# Antibody Fv variants against a Thioclava DUF1413 domain-containing protein

Target sequence: MTLTDTLHHFTNRLTGHPQGPFHLHDIYGPQWAAFSVEDKLRLGRDFLIHVRQGAIPQVHDSGQSDLQGRVFVKG

Starting Fv, numbered sequentially along each chain: VH: QVQLQESGPGLVKPSETLSLTCTVSGGLVLSEDLAWTWIRQSPGKGLEWIGHIDDSGSTKYNPSLKSRLTISIDTSKTQFSLKLSSVTAADTAIYYCVRRHVVGVNQIWGQGTMVTVSS VL: DIQMTQSPSSLSASVGDRVTITCQASQDIDLFVNWYQQKPGKAPKLLIYDADTLHTGVPSRFSGSGSGTDFTFTISSLQPEDIATYFCQHYSSSSAAFGGGTKVEIK

In silico complex, binder last:
């Protein structure tokens, strides 16, 4: 999956997601557990890049992480 | 408080197998986003990633070590191990076990254990 | 394979000085660099991840910057407890590449 392919993937998942803080795994729900560790790392990297580039304007990077991952904010 | 402790022989003869265990204490595994990792540190090569195993048993190994390397984890996630066969003096290092969250920042390091390869 | 070239290998500075350490990656790695502090006899400790993000509990005098191939780690005002060796690291799911380290001493 290319960087452009992951952008469509993320924006589709973010449709209807509640405003406020979230972790990347939240937009996947139960499906997150099916990803390999390698895929989880790649998805996390791709999401951060897209957000920092402004390609997902409804989301900003909080600049913080907790035990469950990096925290993003929708809205 | 999760803690990691390396154990195993401090001296291994050349051509033999280096075998280490990392014991996990102080908590339960609460996430499937963990990589159970071995890293070593030597005066000549500095810090070097050896490999990791995830909770499904899937492994990734440093290509330079892959042919000699086995990492395994028990089903309770209280221990994971390293076996490195056919060791030479170049394998002399401090060996660390590390629990890493792959989408977070939580890293828990053991104290490290010195392994010397010498006749 | 990604190689991380870290400089300097050592430095000596006074308490209160600004200290700068650099890492250069052999190819573009976006922002995926960590910085670690290692004190004698101890395991490395993560200070900064994703090039510029401070790990929880790390003093604000530590900072990082850079993207692509050139990364910088800064201690804005060196303290006696900052005597340590510092390492950069590029990471992926299948490997990690560490810089050679920078030993920081107080004059």
């Amino acid at each position: 999956m290319t960087l452009t392919d992951t952008l469509h993937h993320f924006t589709n998942r973010l449709t209807g997601h509640p405003q406020g803080p979230f972790h990347l795994h939240d937009i996947y729900g139960p499906q997150w557990a099916a990803f390999s560790v390698e895929d989880k790392l790649r998805l996390g990297r791709d999401f951060l890049i897209h957000v920092r580039q402004g390609a997902i304007p409804q989301v900003h990077d909080s600049g913080q992480s907790d035990l469950q991952g990096r925290v993003f904010v929708k809205g | 408080q999760v803690q990691l402790q390396e154990s195993g022989p401090g001296l291994v003869k050349p051509s033999e197998t280096l075998s280490l265990t990392c014991t996990v204490s102080g908590g339960l595994v609460l996430s499937e986003d963990l990589a159970w990792t071995w890293i070593r540190q030597s005066p000549g090569k500095g810090l070097e990633w050896i490999g990791h195993i995830d909770d499904s048993g899937s492994t990734k190994y440093n290509p330079s070590l892959k042919s000699r390397l086995t990492i395994s984890i028990d089903t309770s996630k209280t221990q994971f191990s390293l076996k490195l066969s056919s060791v030479t003096a170049a394998d002399t290092a401090i060996y660390y076990c590390v629990r890493r969250h792959v989408v977070g920042v939580n890293q828990i390091w053991g104290q490290g254990t010195m392994v010397t390869v010498s006749s | 394979d990604i190689q991380m070239t870290q400089s300097p290998s050592s430095l000596s500075a006074s308490v209160g000085d600004r200290v700068t350490i650099t890492c250069q990656a052999s190819q573009d790695i976006d922002l995926f660099v960590n910085w670690y502090q290692q004190k004698p006899g101890k395991a490395p400790k993560l200070l900064i991840y994703d090039a510029d993000t401070l790990h929880t509990g790390v003093p604000s005098r530590f900072s990082g910057s850079g993207s692509g191939t050139d990364f910088t780690f800064t201690i804005s005002s060196l303290q006696p407890e900052d005597i340590a060796t510092y390492f950069c690291q590029h990471y992926s799911s299948s490997s990690a590449a560490f810089g050679g380290g920078t030993k920081v001493e107080i004059k």

All structures and changes in binding described here come from prediction, not measurement.

## 1. Heavy position 60

The first mutant changes K to R at heavy position 60, in CDR-H2, where the lysine rests against target E38. Predicted binding is essentially unchanged. Arginine keeps the contact and adds a salt bridge to E38, apparently with little net benefit. The starting design remains the reference.

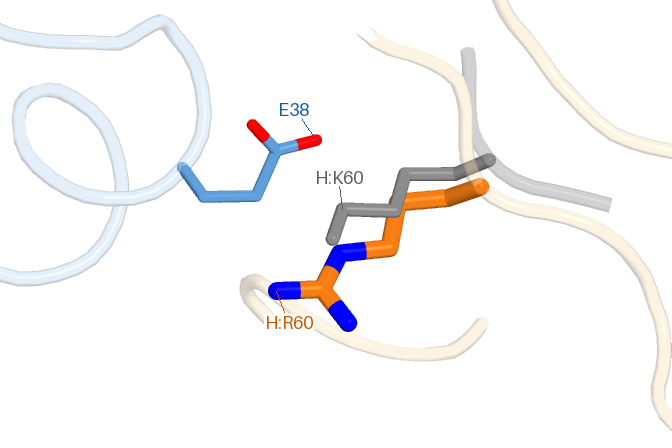
K to R at heavy position 60 beside target E38, with the old side chain gray, the new one orange and target residues blue. In every panel, a dashed line is a polar contact in that particular model; some don't hold up in repeat predictions, and the text doesn't count them.

## 2. Heavy position 105 and light position 93

This mutant combines V to M at heavy position 105 (CDR-H3) with S to T at light position 93 (CDR-L3). The valine contacts target S65, and the serine target E38 and L41. The pair gives a predicted gain and becomes the reference. Methionine makes no consistent target contact, while threonine keeps both of serine's partners and reaches R42. Its extra methyl group may improve the fit, but neither replacement is tested alone.

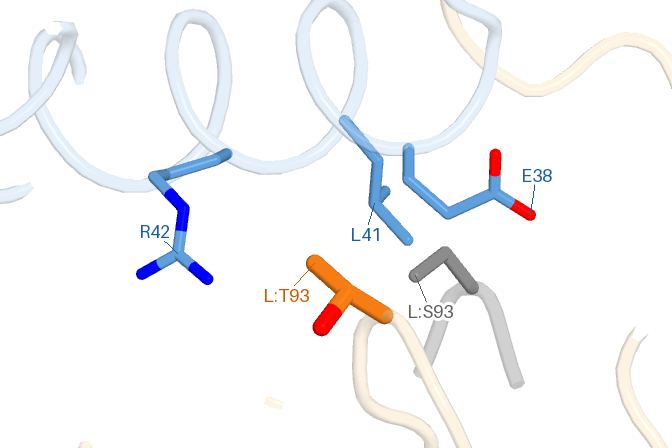
S to T at light position 93, with target E38, L41 and R42.

## 3. Light position 50

Light D50, in CDR-L2, lies against target L48 and forms a salt bridge with target R70. Changing D to R at position 50 is predicted to impair binding severely. The mutant cannot be placed reliably on the target, so its contacts are unknown. A positive charge facing R70 would plausibly turn attraction into repulsion.

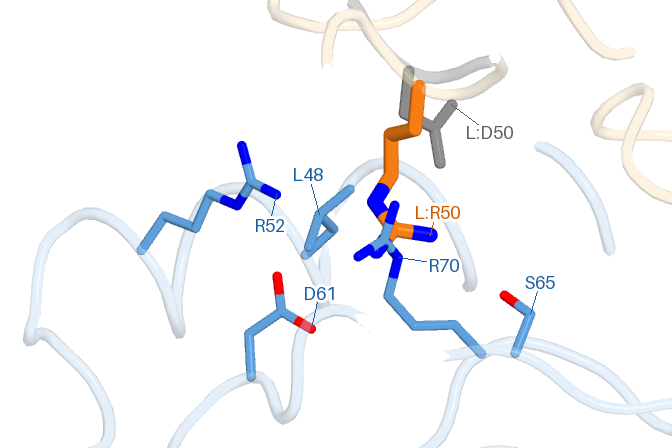
D to R at light position 50, overlaid on the reference pose, with target L48, R52 and R70.

## 4. Heavy position 54

The replacement is D to N at heavy position 54, in CDR-H2. The aspartate touches target V37 and, in the starting design, lies near the similarly charged target E38. A large predicted loss follows. Asparagine still touches V37, but heavy V102 no longer does, and heavy H52 loses its hydrogen bond to target E38. Removing the charge might have seemed helpful, and the contacts do not fully explain so large a cost.

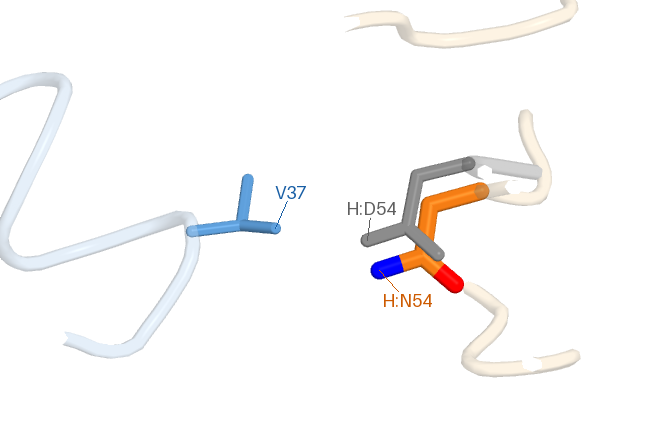
D to N at heavy position 54 beside target V37, with the old binder overlaid on the new pose.

## 5. Light position 91

Light Y91, in CDR-L3, contacts target L41 in the reference. The change of Y to F at position 91 is predicted to improve binding, and this mutant becomes the reference. The F91 backbone hydrogen-bonds to target R45, and heavy H101 gains a bond to the backbone of target Q68. Losing the hydroxyl may suit the nonpolar surroundings of L41. The R45 bond is an incomplete explanation, since tyrosine also makes it in the starting design.

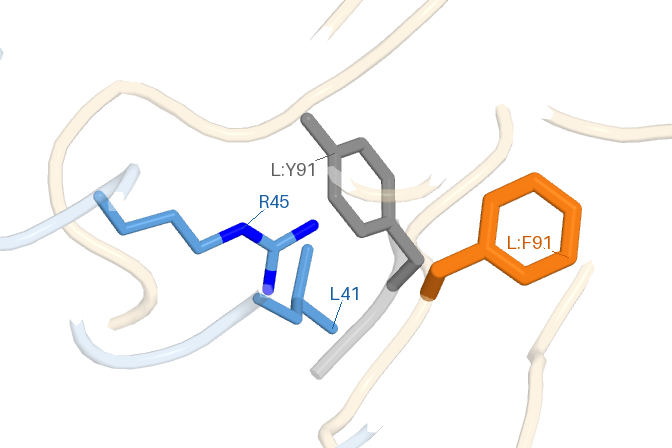
Y to F at light position 91, with target L41 and R45.

## 6. Light position 93

Next comes T to P at light position 93, where threonine now contacts only target E38. The result is a predicted loss. Proline touches L41 and R42 as well as E38, but heavy H101 loses its bond to the target Q68 backbone. The rigid ring may constrain CDR-L3 in a way the added contacts cannot offset.

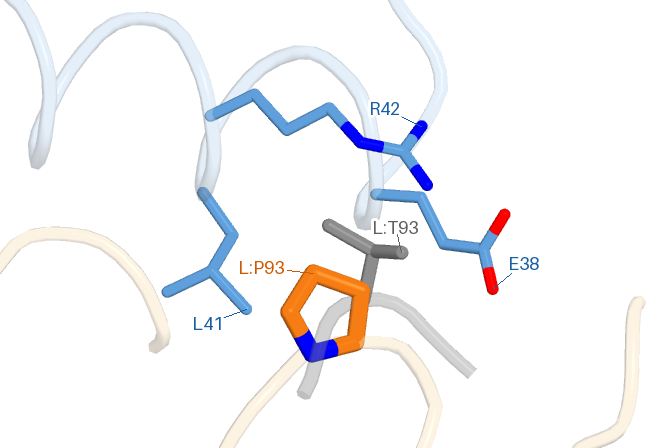
T to P at light position 93, with target E38, L41 and R42.

## 7. Light positions 52 and 93

The light chain receives D to Q at position 52 (CDR-L2) and T to Y at position 93. D52 forms a salt bridge with target R52, and T93 contacts target E38. Together the replacements are predicted to impair binding. Glutamine only grazes the arginine, while tyrosine lies against target V37 and E38. Heavy E32 and H52 lose their hydrogen bonds to target K40 and E38, respectively. Either the missing charge or the bulky ring could be responsible.

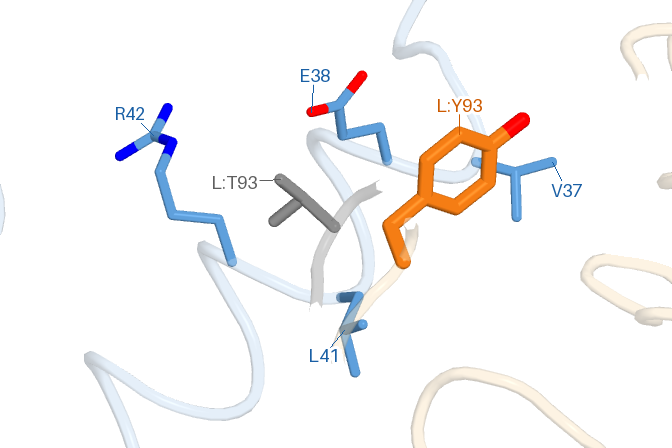
T to Y at light position 93, with target V37, E38, L41 and R42.

## 8. Heavy position 34 and light position 32

This mutant pairs L to V at heavy position 34 (CDR-H1) with F to Y at light position 32 (CDR-L1). The leucine brushes target V37, and the phenylalanine rests on target R45 and I49. The combination brings a predicted loss. Valine remains peripheral, and tyrosine keeps R45 but not I49. Light D50 also loses its contacts with target L48 and R70, which may contribute, though this mutant cannot separate the replacements.

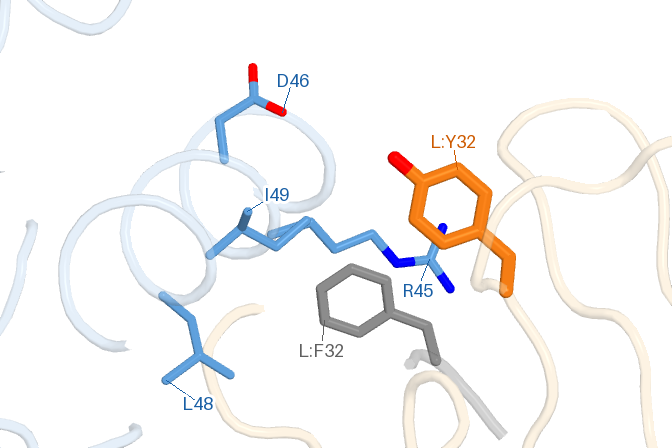
F to Y at light position 32, with target R45, D46, L48 and I49.

## 9. Light positions 32 and 53

Here the light chain carries F to L at position 32 and T to S at position 53 (CDR-L2). F32 covers target R45 and I49, and T53 hydrogen-bonds to target R52. The predicted loss is large. No dependable binding arrangement emerges. Both side chains shrink and may cover the target helix less well, but their separate effects are unknown.

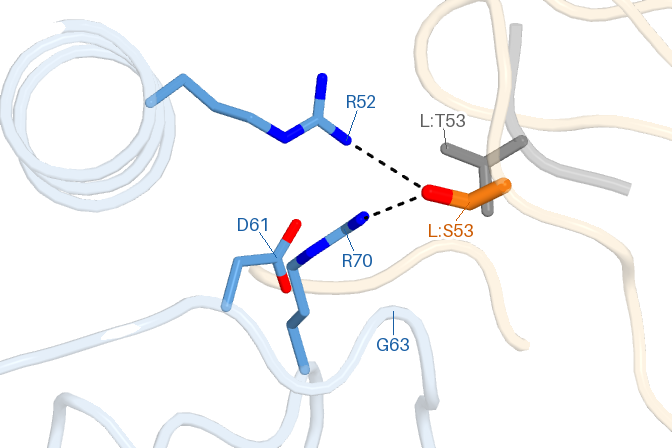
T to S at light position 53, with target R52, D61, G63 and R70.

## 10. Heavy position 104

Heavy G104, in CDR-H3, makes only glancing contact with target S65, G69 and R70. Changing G to A at position 104 is predicted to impair binding. Alanine meets target Q68, but heavy H101 loses its hold on that residue, and heavy V103 leaves target K40. Glycine's small size or backbone freedom probably helps position its neighbors.

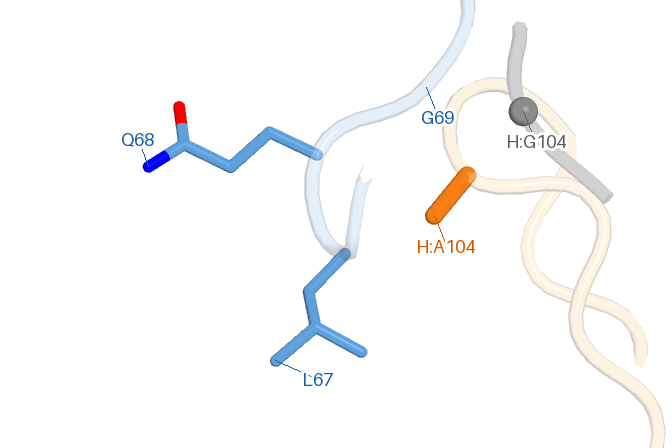
G to A at heavy position 104 near target L67, Q68 and G69, with the old binder overlaid on the new pose.

## 11. Heavy position 101 and light position 93

H to D at heavy position 101 (CDR-H3) accompanies T to P at light position 93. The histidine touches target Q68 and hydrogen-bonds to its backbone, while the threonine contacts target E38. This mutant shows a predicted loss. Aspartate finds no lasting partner, and proline again touches target E38, L41 and R42. Losing the Q68 interaction may matter, but proline is already unfavorable alone.

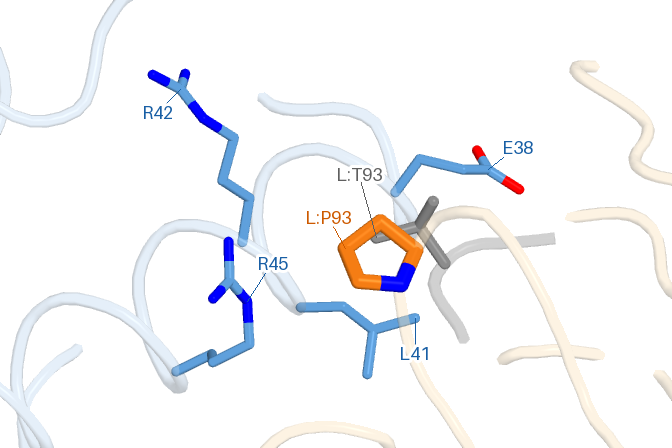
T to P at light position 93, with target E38, L41, R42 and R45.

## 12. Light position 50

The replacement is D to M at light position 50, the residue contacting target L48 and R70. A large predicted loss results. The antibody settles differently, with methionine against target L41, R42 and R45, and several heavy-chain contacts disappear. Since both neutral and positive replacements fare badly, the salt bridge to R70 probably helps anchor the Fv.

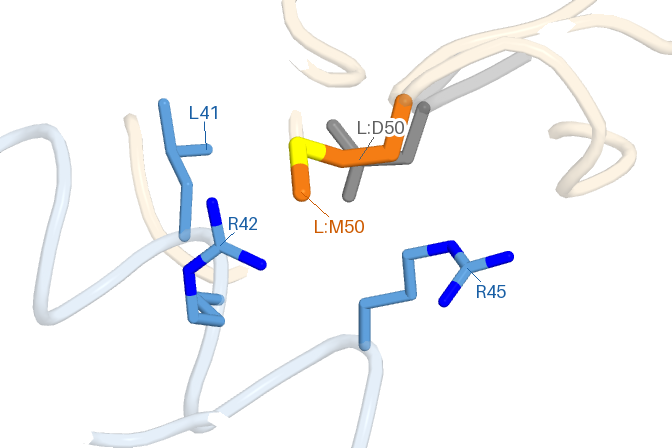
D to M at light position 50 near target L41, R42 and R45, with the old binder overlaid on the new pose.

## 13. Light position 32

F to Y at light position 32 is now made alone, altering the ring that rests on target R45 and I49. It is predicted to impair binding. Tyrosine keeps both contacts and hydrogen-bonds to target D46, but the Fv moves, and heavy H101, V102 and V103 lose contacts with target Q68, V37 and W32, respectively. Both tyrosine mutants disturb other contacts, suggesting that the hydroxyl is hard to accommodate.

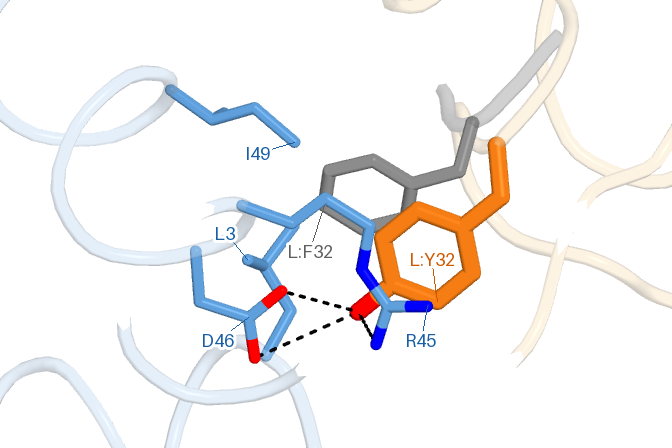
F to Y at light position 32 near target R45, D46 and I49, with the old binder overlaid on the new pose.

## 14. Heavy position 34

This mutant changes L to R at heavy position 34, where leucine just reaches target V37. The outcome is a predicted loss. Arginine does not engage the target consistently, and heavy H52 and K60 lose contact with target E38. The effect is probably indirect, through the arrangement of the heavy-chain loops.

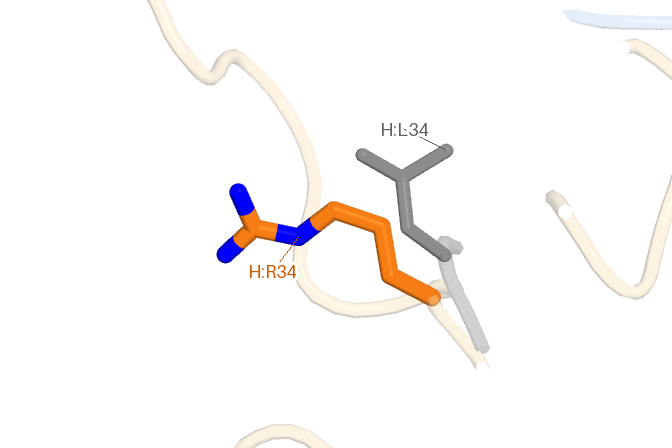
L to R at heavy position 34, with no target residue near enough to draw.

## 15. Heavy positions 28 and 58

The heavy chain receives L to P at position 28 (CDR-H1) and S to K at position 58 (CDR-H2). Neither original residue maintains a target contact. Predicted binding stays about level, and the reference is retained. Proline remains out of contact, while lysine forms a salt bridge with target E38. As in mutant 1, an added bridge to E38 comes without a clear benefit.

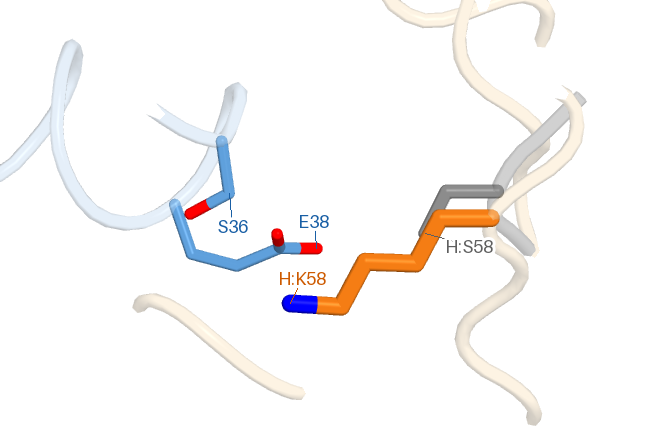
S to K at heavy position 58, with target S36 and E38.

## Final design and target preferences

The best design is mutant 5, carrying V to M at heavy position 105, S to T at light position 93 and Y to F at light position 91. It shows a large predicted gain over the start, with moderate confidence in the modelled interface.

Final sequence: VH: QVQLQESGPGLVKPSETLSLTCTVSGGLVLSEDLAWTWIRQSPGKGLEWIGHIDDSGSTKYNPSLKSRLTISIDTSKTQFSLKLSSVTAADTAIYYCVRRHVVGMNQIWGQGTMVTVSS VL: DIQMTQSPSSLSASVGDRVTITCQASQDIDLFVNWYQQKPGKAPKLLIYDADTLHTGVPSRFSGSGSGTDFTFTISSLQPEDIATYFCQHFSTSSAAFGGGTKVEIK

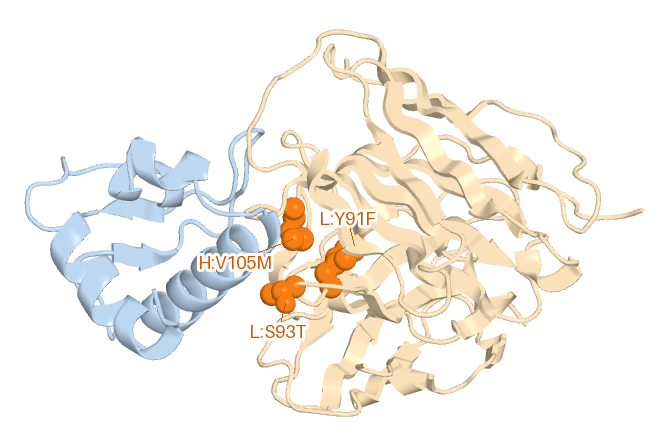
The final complex, with the target pale blue, the binder pale orange and side chains differing from the start as orange spheres.

The predictions favor acidic side chains facing the target's basic residues, most clearly light D50 opposite R70. Light D52 pairs with target R52 and heavy D33 with target K40, though neither is tested alone. Phenylalanine is preferred to tyrosine at light positions 32 and 91, along the helical surface bearing target L41, R45 and I49. In CDR-H3, the favored design keeps H101 against target Q68, the nonpolar V102 and V103 against target W32, V37, K40 and L41, and glycine at position 104. Near target V37 and E38, it keeps heavy L34, H52 and D54 and the compact light T93.

The predictions argue against removing the charge at light position 50 or heavy position 54, and against proline at light position 93. Extra salt bridges to target E38 offer no evident advantage, and new contacts tend not to help when established ones are displaced.